# Changing an antibody Fv against GspF, residue by residue

The target is bacterial general secretion pathway protein GspF, possibly just one domain of it. The site is an acidic helix studded with hydrophobic side chains, plus neighbouring loops.

Target sequence: MSLRRARSVDEYVEWVRQAVFEVDDLRDCLEYESEDLATFPAFLDPLEAGIKAIYTAMKDGSYAFGREDLPFMDLAGKYAEEIPFHTLLKQINETHRRGIDVGGDDA

Starting Fv: VH: EVQLVESGGGLVQPGGSLRLSCAASGFTFQIGVIHWVRQAPGKGLEWVAYIFVYRSSTSYADSVKGRFTISADTSKNTAYLQMNSLRAEDTAVYYCARFRYRRDRGTLTTYWGQGTLVTVSS VL: DIQMTQSPSSLSASVGDRVTITCRASQSVNNRLAWYQQKPGKAPKLLIYSATSLQSGVPSRFSGSRSGTDFTLTISSLQPEDFATYYCQQLLRRPYTFGQGTKVEIK

The two are predicted to dock like this:
Amino acid sequence: MSLRRARSVDEYVEWVRQAVFEVDDLRDCLEYESEDLATFPAFLDPLEAGIKAIYTAMKDGSYAFGREDLPFMDLAGKYAEEIPFHTLLKQINETHRRGIDVGGDDA
Amino acid sequence: EVQLVESGGGLVQPGGSLRLSCAASGFTFQIGVIHWVRQAPGKGLEWVAYIFVYRSSTSYADSVKGRFTISADTSKNTAYLQMNSLRAEDTAVYYCARFRYRRDRGTLTTYWGQGTLVTVSS
Amino acid sequence: DIQMTQSPSSLSASVGDRVTITCRASQSVNNRLAWYQQKPGKAPKLLIYSATSLQSGVPSRFSGSRSGTDFTLTISSLQPEDFATYYCQQLLRRPYTFGQGTKVEIK
């Protein structure tokens, strides 16, 4: 029932990289399918920007865990049925808010 | 890795029907663009149809419009080509393919199945 | 529909030869042109995309060029593994039509 958290920093970074891949894939498919000016979902631009901002912060070392939801989580919740990778976003957010899952009982 | 596996080919009489399947893996199917391309024995490639799964948006070559229907089942990660009112000229190997255009890099990648043979003969 | 006229329909060449295959679109397709190699019993393999761009893993002896609606695939020094059939395809506007193919045979 509870969302899975990343078990290492490497896994967490990989989940964020995967989220970047997923949002890029969605945009690319929307652009490829459209022969005219595409009508993009309203969530796409802000979701892409939000996911990429987190990844950029991880790569340049400025990312910090926090207690609040990541900025894109309101969008992810509102448009959940239109975002096939929304569970990945929720798991990233859970890791953001609660930190890395260091194996639970073994600490 | 992206993989596509066609199935459902076989021998059928003119006027008959077949449904081809394209089982997909290695990408988020719900946003996939899946094409069907066919090749008659000893002939060239012919684009047949496509579906953009995310919008359920479809397009067909004139040679198959009204007879073929492409669809997708996201619970099975599978696209289908329903072929009705089959004619001898529909005899071909049918490939499913995923085309992925990466706008930020200006690159195209294509992934193809191995094909499934449909023979329409009395 | 945009028609793709490919020439020649076949050619014979020796290992080491320079081979040129042309494809003409019936109207502009911009740079939305791909070249494929196909060997008997196999699915097509992408060689060139966007008219001139070499796909990853494809040998540098393959190149593509464009002049208006005329497109050319060049193999600078034919190798034994290059005996195959080659197709162009426009990817600007549905239906995404192919050329009729060029069979390259050993002399």

Binder residues carry H: (heavy) or L: (light), and unprefixed residues are the target's. Numbering is sequential along each chain. All structures and outcomes here come from computation, with no assay behind them. Each candidate is compared with its parent, the best design so far.

## H:arginine 55 to tyrosine, H:arginine 100 to histidine

H:Arg55 touches Leu30 and hydrogen-bonds to the Thr39 backbone, while H:Arg100 forms salt bridges with Asp25 and Asp28. Engineered into the parent, these changes greatly loosen predicted binding. No reliable pose emerges, though lost charge pairing is a plausible cause.

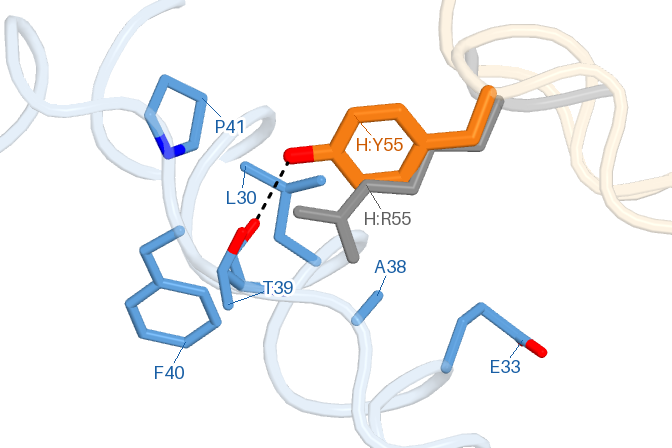
H:arginine 55 to tyrosine near Leu30 and Thr39, with the old side chain gray, the new orange and target residues blue. Only one of the repeated predictions is pictured each time, with dashes for its possible hydrogen bonds; the description keeps to bonds found in a majority of the models.

## H:arginine 55 to tyrosine, L:arginine 94 to leucine

H:Arg55 reaches Leu30 and Thr39, and L:Arg94 pairs with Glu33 and Glu35. Once both are replaced, the Fv is predicted to bind far more loosely. Its placement is uncertain, but leucine offers those carboxylates no polar partner.

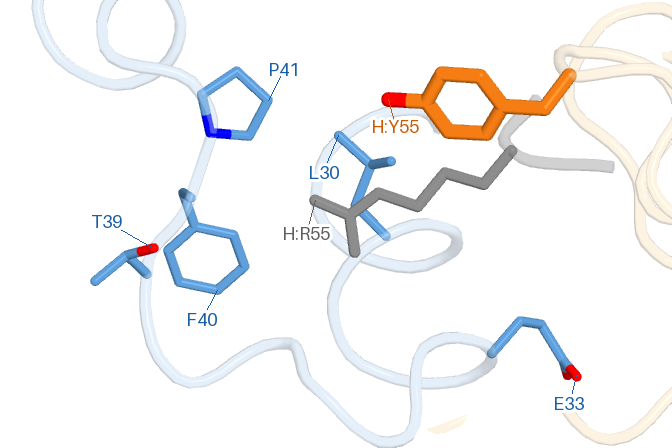
H:arginine 55 to tyrosine beside Leu30, Thr39 and Pro41.

## H:phenylalanine 52 to glutamate, H:serine 57 to valine

H:Phe52 rests against Cys29, Leu30 and Glu33, whereas H:Ser57 has no lasting contact. These changes give a badly compromised predicted affinity and no trustworthy pose. A carboxylate probably suits neither the hydrophobic patch nor nearby Glu33.

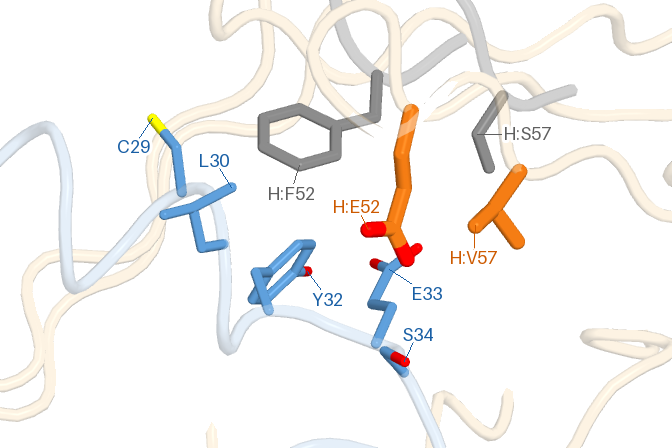
H:phenylalanine 52 to glutamate and H:serine 57 to valine, with Leu30 and Glu33.

## H:serine 57 to asparagine, H:arginine 100 to isoleucine

H:Ser57 holds nothing steadily, while H:Arg100 pairs with Asp25 and Asp28. Built into the parent, the pair sharply weakens modelled binding. The geometry is unresolved, but isoleucine is presumably a poor neighbour for aspartates.

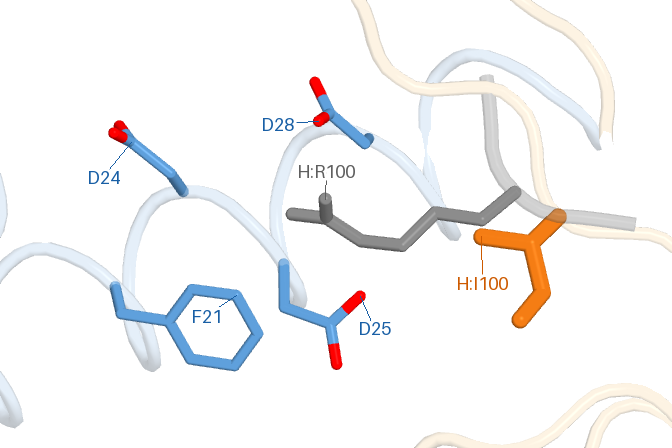
H:arginine 100 to isoleucine near Asp25 and Asp28.

## H:arginine 102 to tyrosine, L:arginine 94 to tryptophan

H:Arg102 grazes Asp28, and L:Arg94 bridges Glu33 and Glu35. With both aromatics installed, the Fv is expected to bind much more weakly. No dependable pose results, so blaming bulk among the glutamates is only a guess.

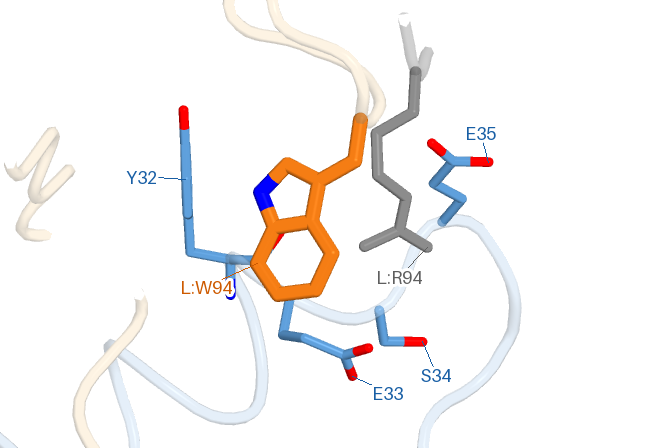
L:arginine 94 to tryptophan, overlaid on the parent's pose near Glu33 and Glu35.

## H:phenylalanine 99 to tyrosine, L:arginine 94 to leucine

H:Phe99 lies against Tyr32, and L:Arg94 engages Glu33 and Glu35. Introduced together, the changes severely reduce computed affinity, leaving the pose uncertain. Suspicion falls on L:Leu94, shared with an earlier losing candidate, although it is never tested alone.

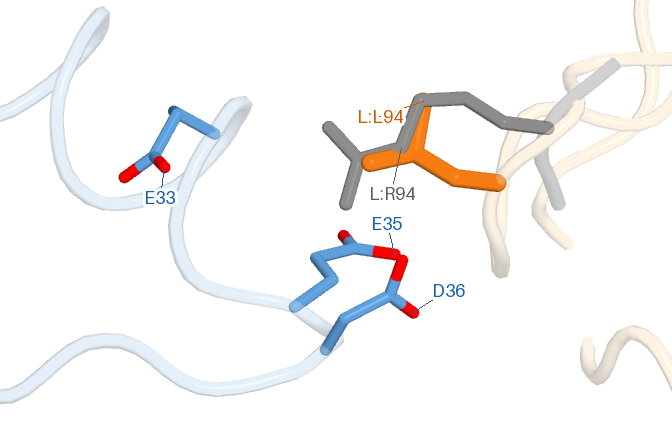
L:arginine 94 to leucine beside Glu33 and Glu35.

## H:isoleucine 31 to methionine, H:histidine 35 to tyrosine

H:Ile31 nestles among Asp25, Leu26 and Pro84, while H:His35 makes no consistent contact. These replacements loosen predicted binding drastically. Without a credible pose, crowding by the longer side chains remains just a possibility.

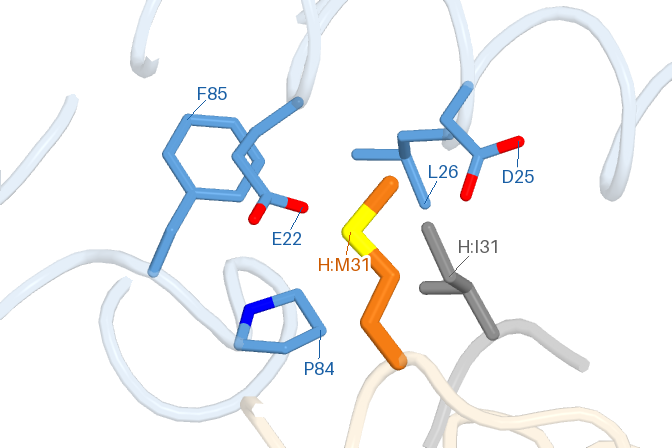
H:isoleucine 31 to methionine among Asp25, Leu26 and Pro84.

## H:valine 33 to alanine, L:leucine 92 to arginine

H:Val33 contacts Cys29, and L:Leu92 only brushes Glu35. With these changes, the Fv is predicted to bind more tightly and becomes the parent. H:Ala33 now touches Glu33, and L:Arg92 hydrogen-bonds to the Glu35 backbone. Less bulk may let the helix settle, and arginine may suit the acidic loop.

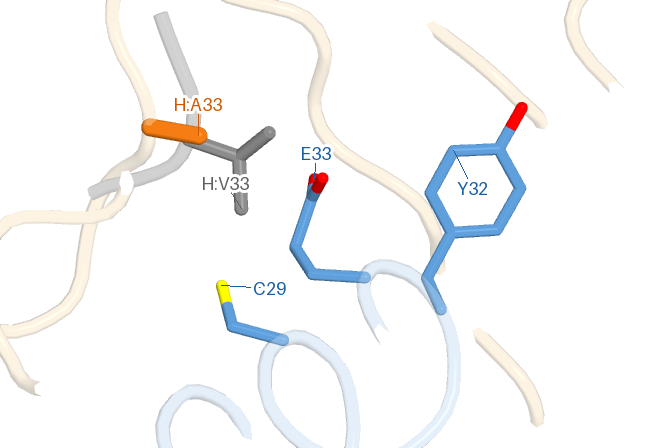
H:valine 33 to alanine near Cys29 and Glu33.

## H:isoleucine 31 to tryptophan, L:arginine 92 to histidine

H:Ile31 now fits among Asp25, Leu26, Cys29, Pro84 and Phe85, while L:Arg92 holds the Glu35 backbone. The changes leave predicted affinity heavily compromised, with no convincing pose. Tryptophan may overfill that hollow, and histidine may fall short of the backbone.

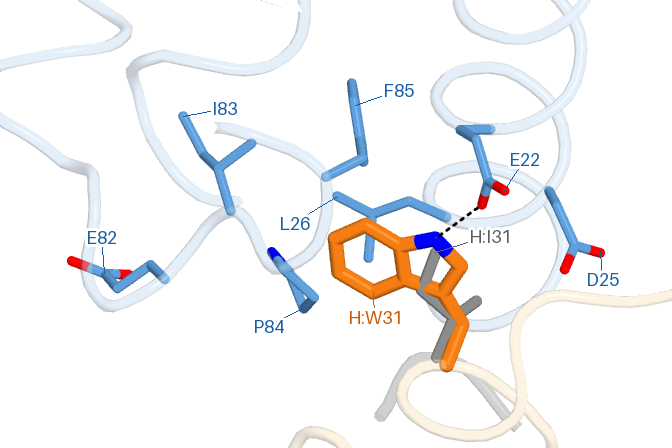
H:isoleucine 31 to tryptophan among Leu26, Pro84 and Phe85.

## H:tyrosine 50 to methionine, H:phenylalanine 52 to serine

H:Tyr50 hydrogen-bonds to Glu33, and H:Phe52 covers Cys29, Leu30 and Glu33. Placed in the parent, the pair weakens modelled binding. H:Met50 has no steady contact, and L:Arg94 loses its bond to the Glu33 backbone. H:Ser52 and the H:Ala33 backbone gain hydrogen bonds to Glu33, apparently too little to replace the aromatic packing.

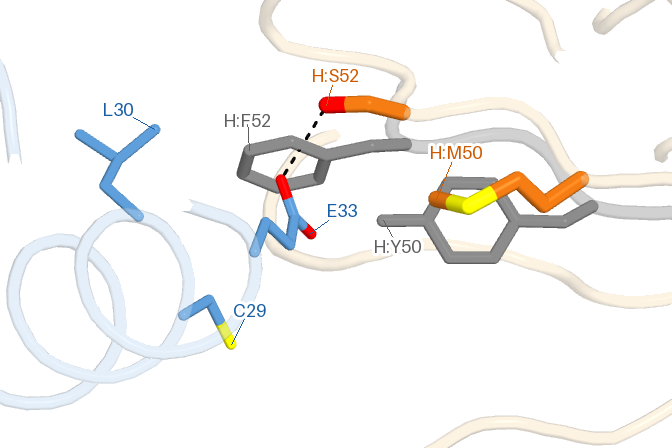
H:phenylalanine 52 to serine and H:tyrosine 50 to methionine, with Cys29, Leu30 and Glu33.

## H:phenylalanine 99 to tyrosine, L:tyrosine 96 to arginine

In this parent H:Phe99 lacks a stable contact, and L:Tyr96 skims Glu33 and Glu35. Once changed, the Fv is expected to bind more tightly, so both changes carry forward.

H:Tyr99 meets Tyr32, while L:Arg96 forms a salt bridge with Glu33 and hydrogen-bonds to the Tyr32 backbone. H:His35 replaces H:Tyr50 as a hydrogen-bond partner of Glu33. Better charge pairing and renewed aromatic packing could both contribute.

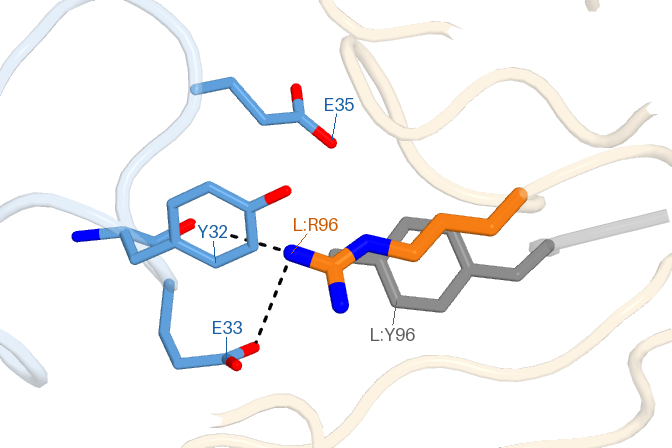
L:tyrosine 96 to arginine beside Tyr32, Glu33 and Glu35.

## H:isoleucine 31 to leucine, H:arginine 100 to leucine

H:Ile31 fills the hollow by Leu26, and H:Arg100 pairs with Asp25 and Asp28. The leucines give a far lower computed affinity. H:Leu31 loses Cys29 and Phe85, and H:Leu100 hardly reaches Asp25. Poorer fit and missing salt bridges likely outweigh H:Tyr50 regaining Glu33.

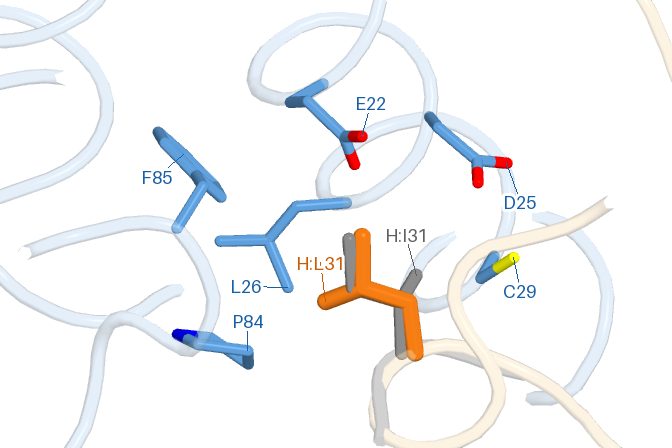
H:isoleucine 31 to leucine near Leu26, Cys29 and Phe85.

## H:arginine 102 to tyrosine, H:leucine 108 to tyrosine

H:Arg102 lightly touches Asp28, and H:Leu108 leans on Tyr32. Engineered into the parent, the tyrosines greatly loosen predicted binding. H:Tyr102 finds Phe21, but H:Tyr108 keeps no contact. Lost Tyr32 packing or reduced positive charge could be responsible.

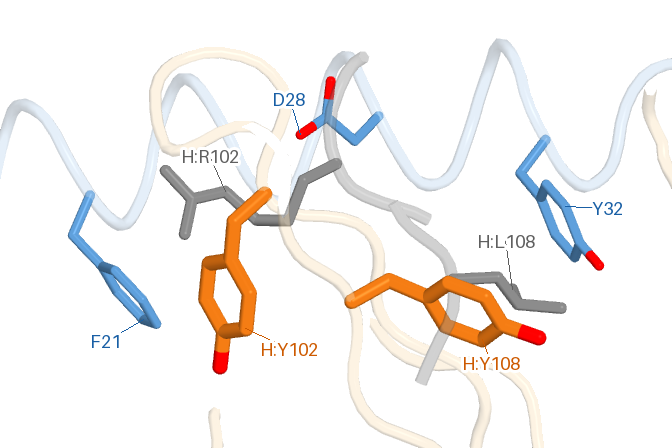
H:arginine 102 to tyrosine and H:leucine 108 to tyrosine, with Phe21, Asp28 and Tyr32.

## H:phenylalanine 52 to tyrosine, H:tyrosine 101 to glutamate

H:Phe52 sits on Cys29, Leu30 and Glu33, and H:Tyr101 on Tyr32. With both replaced, the Fv is predicted to bind far more loosely and cannot be placed reliably. The acidic helix may repel glutamate, or the added hydroxyl may not fit.

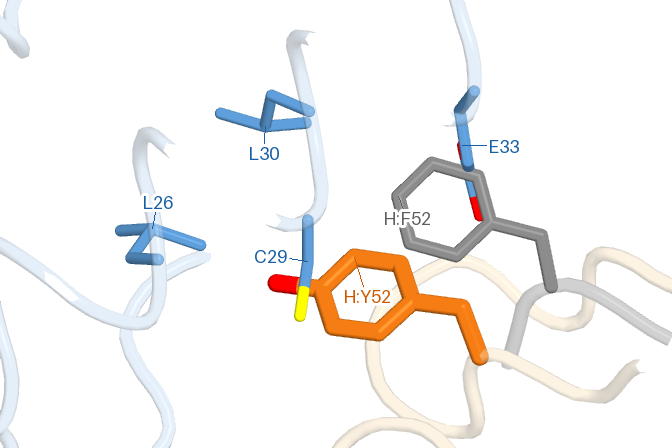
H:phenylalanine 52 to tyrosine beside Cys29, Leu30 and Glu33.

## H:tyrosine 50 to alanine, H:arginine 103 to glutamine

H:Tyr50 now just grazes Glu33, while H:Arg103 pairs with Glu31 but lies against the like-charged Arg27. The changes leave predicted affinity roughly conserved, and the parent stays. H:Ala50 has no regular contact, and the H:Gln103 backbone hydrogen-bonds to Asp28. Relieved repulsion may offset the lost salt bridge and contacts shed elsewhere.

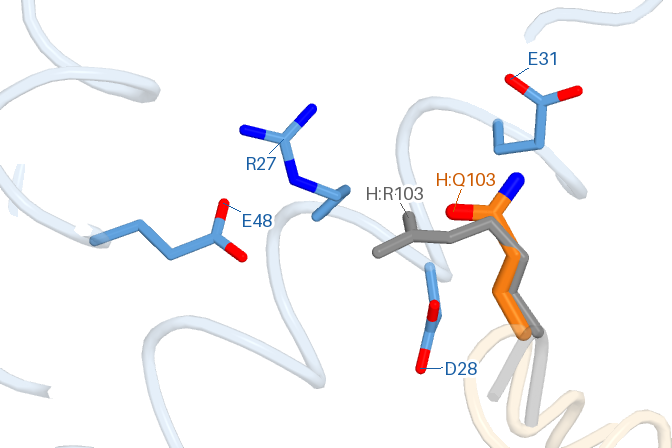
H:arginine 103 to glutamine near Arg27, Asp28 and Glu31.

## H:glutamine 30 to asparagine, H:tyrosine 54 to phenylalanine

H:Gln30 touches Pro84. H:Tyr54 lies among Leu26, Leu30, Pro41 and Pro84 and hydrogen-bonds to the Glu82 backbone. Built into the parent, the pair sharply weakens modelled binding. H:Asn30 retains Pro84, and H:Phe54 keeps most packing and adds Phe43, making the lost Glu82 bond the likeliest, though unproven, cause.

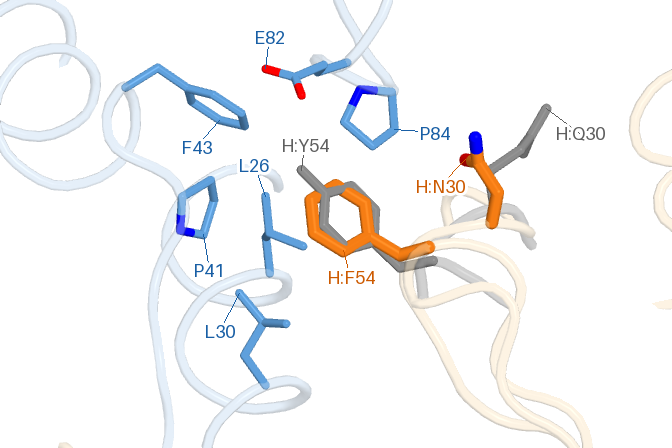
H:tyrosine 54 to phenylalanine and H:glutamine 30 to asparagine, with Phe43, Glu82 and Pro84.

## H:phenylalanine 52 to isoleucine, H:tyrosine 54 to arginine

These rings together cover Leu26, Cys29 and Leu30, with H:Tyr54 also bonded to Glu82. Once they are swapped, the Fv is expected to bind much more weakly. The pose is indeterminate, but the replacements probably cover that hydrophobic surface poorly.

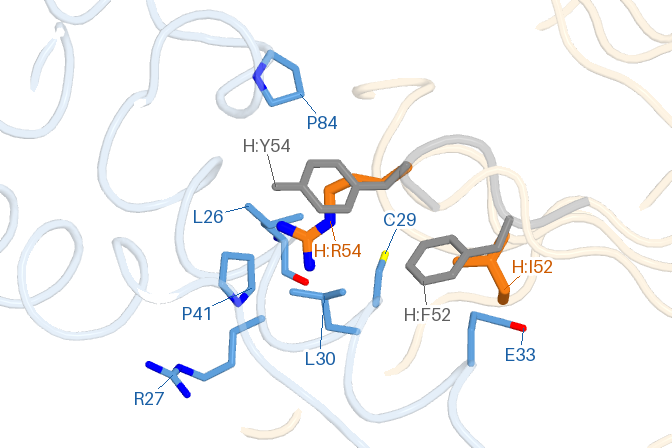
H:tyrosine 54 to arginine and H:phenylalanine 52 to isoleucine, overlaid on the parent's pose near Leu26 and Leu30.

## L:arginine 32 to tyrosine, L:arginine 94 to asparagine

L:Arg32 hydrogen-bonds to the backbone of the target's Tyr32. L:Arg94 holds the Glu33 backbone and pairs with Glu35. Introduced together, the changes improve predicted affinity and are kept.

L:Tyr32 makes no persistent contact, L:Asn94 hydrogen-bonds to Glu35, and H:Tyr50 settles against Glu33 and Glu35. Salt bridges from H:Arg103 to Glu31 and L:Arg93 to Glu35 also disappear, so the contacts explain the gain only partly. Position L:94 may need polarity more than charge.

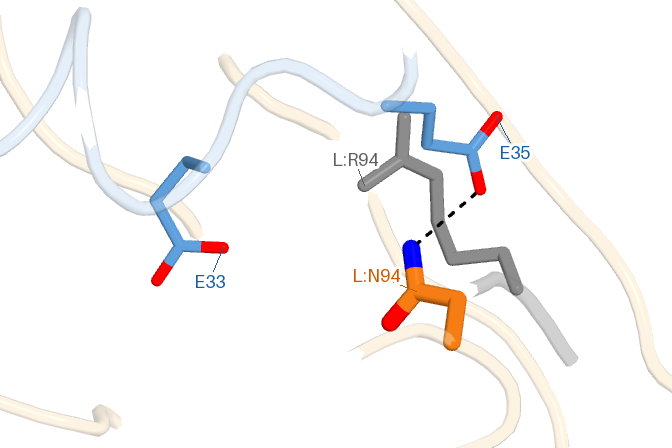
L:arginine 94 to asparagine beside Glu33 and Glu35.

## What this target wants from a binder

The last candidate is the best overall, predicted to bind far better than the start, with a confidently modelled interface. It carries H:Ala33, H:Tyr99, L:Tyr32, L:Arg92, L:Asn94 and L:Arg96.

Final Fv: VH: EVQLVESGGGLVQPGGSLRLSCAASGFTFQIGAIHWVRQAPGKGLEWVAYIFVYRSSTSYADSVKGRFTISADTSKNTAYLQMNSLRAEDTAVYYCARYRYRRDRGTLTTYWGQGTLVTVSS VL: DIQMTQSPSSLSASVGDRVTITCRASQSVNNYLAWYQQKPGKAPKLLIYSATSLQSGVPSRFSGSRSGTDFTLTISSLQPEDFATYYCQQLRRNPRTFGQGTKVEIK

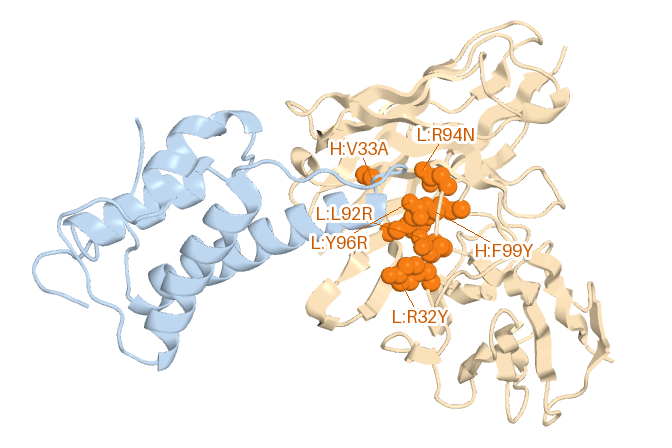
The final complex, with the target pale blue, the binder pale orange and changed side chains as orange spheres.

Because the changes come in pairs, single-residue lessons are inferences. On the hydrophobic patch around Leu26, Cys29, Leu30 and Pro84, the predictions favor branched H:Ile31, aromatic H:Phe52, and H:Tyr54 with its bond to the Glu82 backbone. Around Tyr32, they favor packing from H:Tyr99, H:Tyr101 and H:Leu108.

Along the acidic residues, they favor H:Arg98 at Asp25, L:Arg96 and small H:Ala33 at Glu33, and a polar hydrogen-bond donor at L:94 for Glu35. H:Arg100 also looks worth keeping, although in the final model it rests on Phe21 while H:Arg103 pairs with Asp24 and Asp28.

The predictions argue against adding carboxylates facing the helix, putting hydrophobic residues at L:94 or H:100, and reshaping H:31, H:52 or H:54. Where a positive charge sits appears to matter more than how many the binder carries.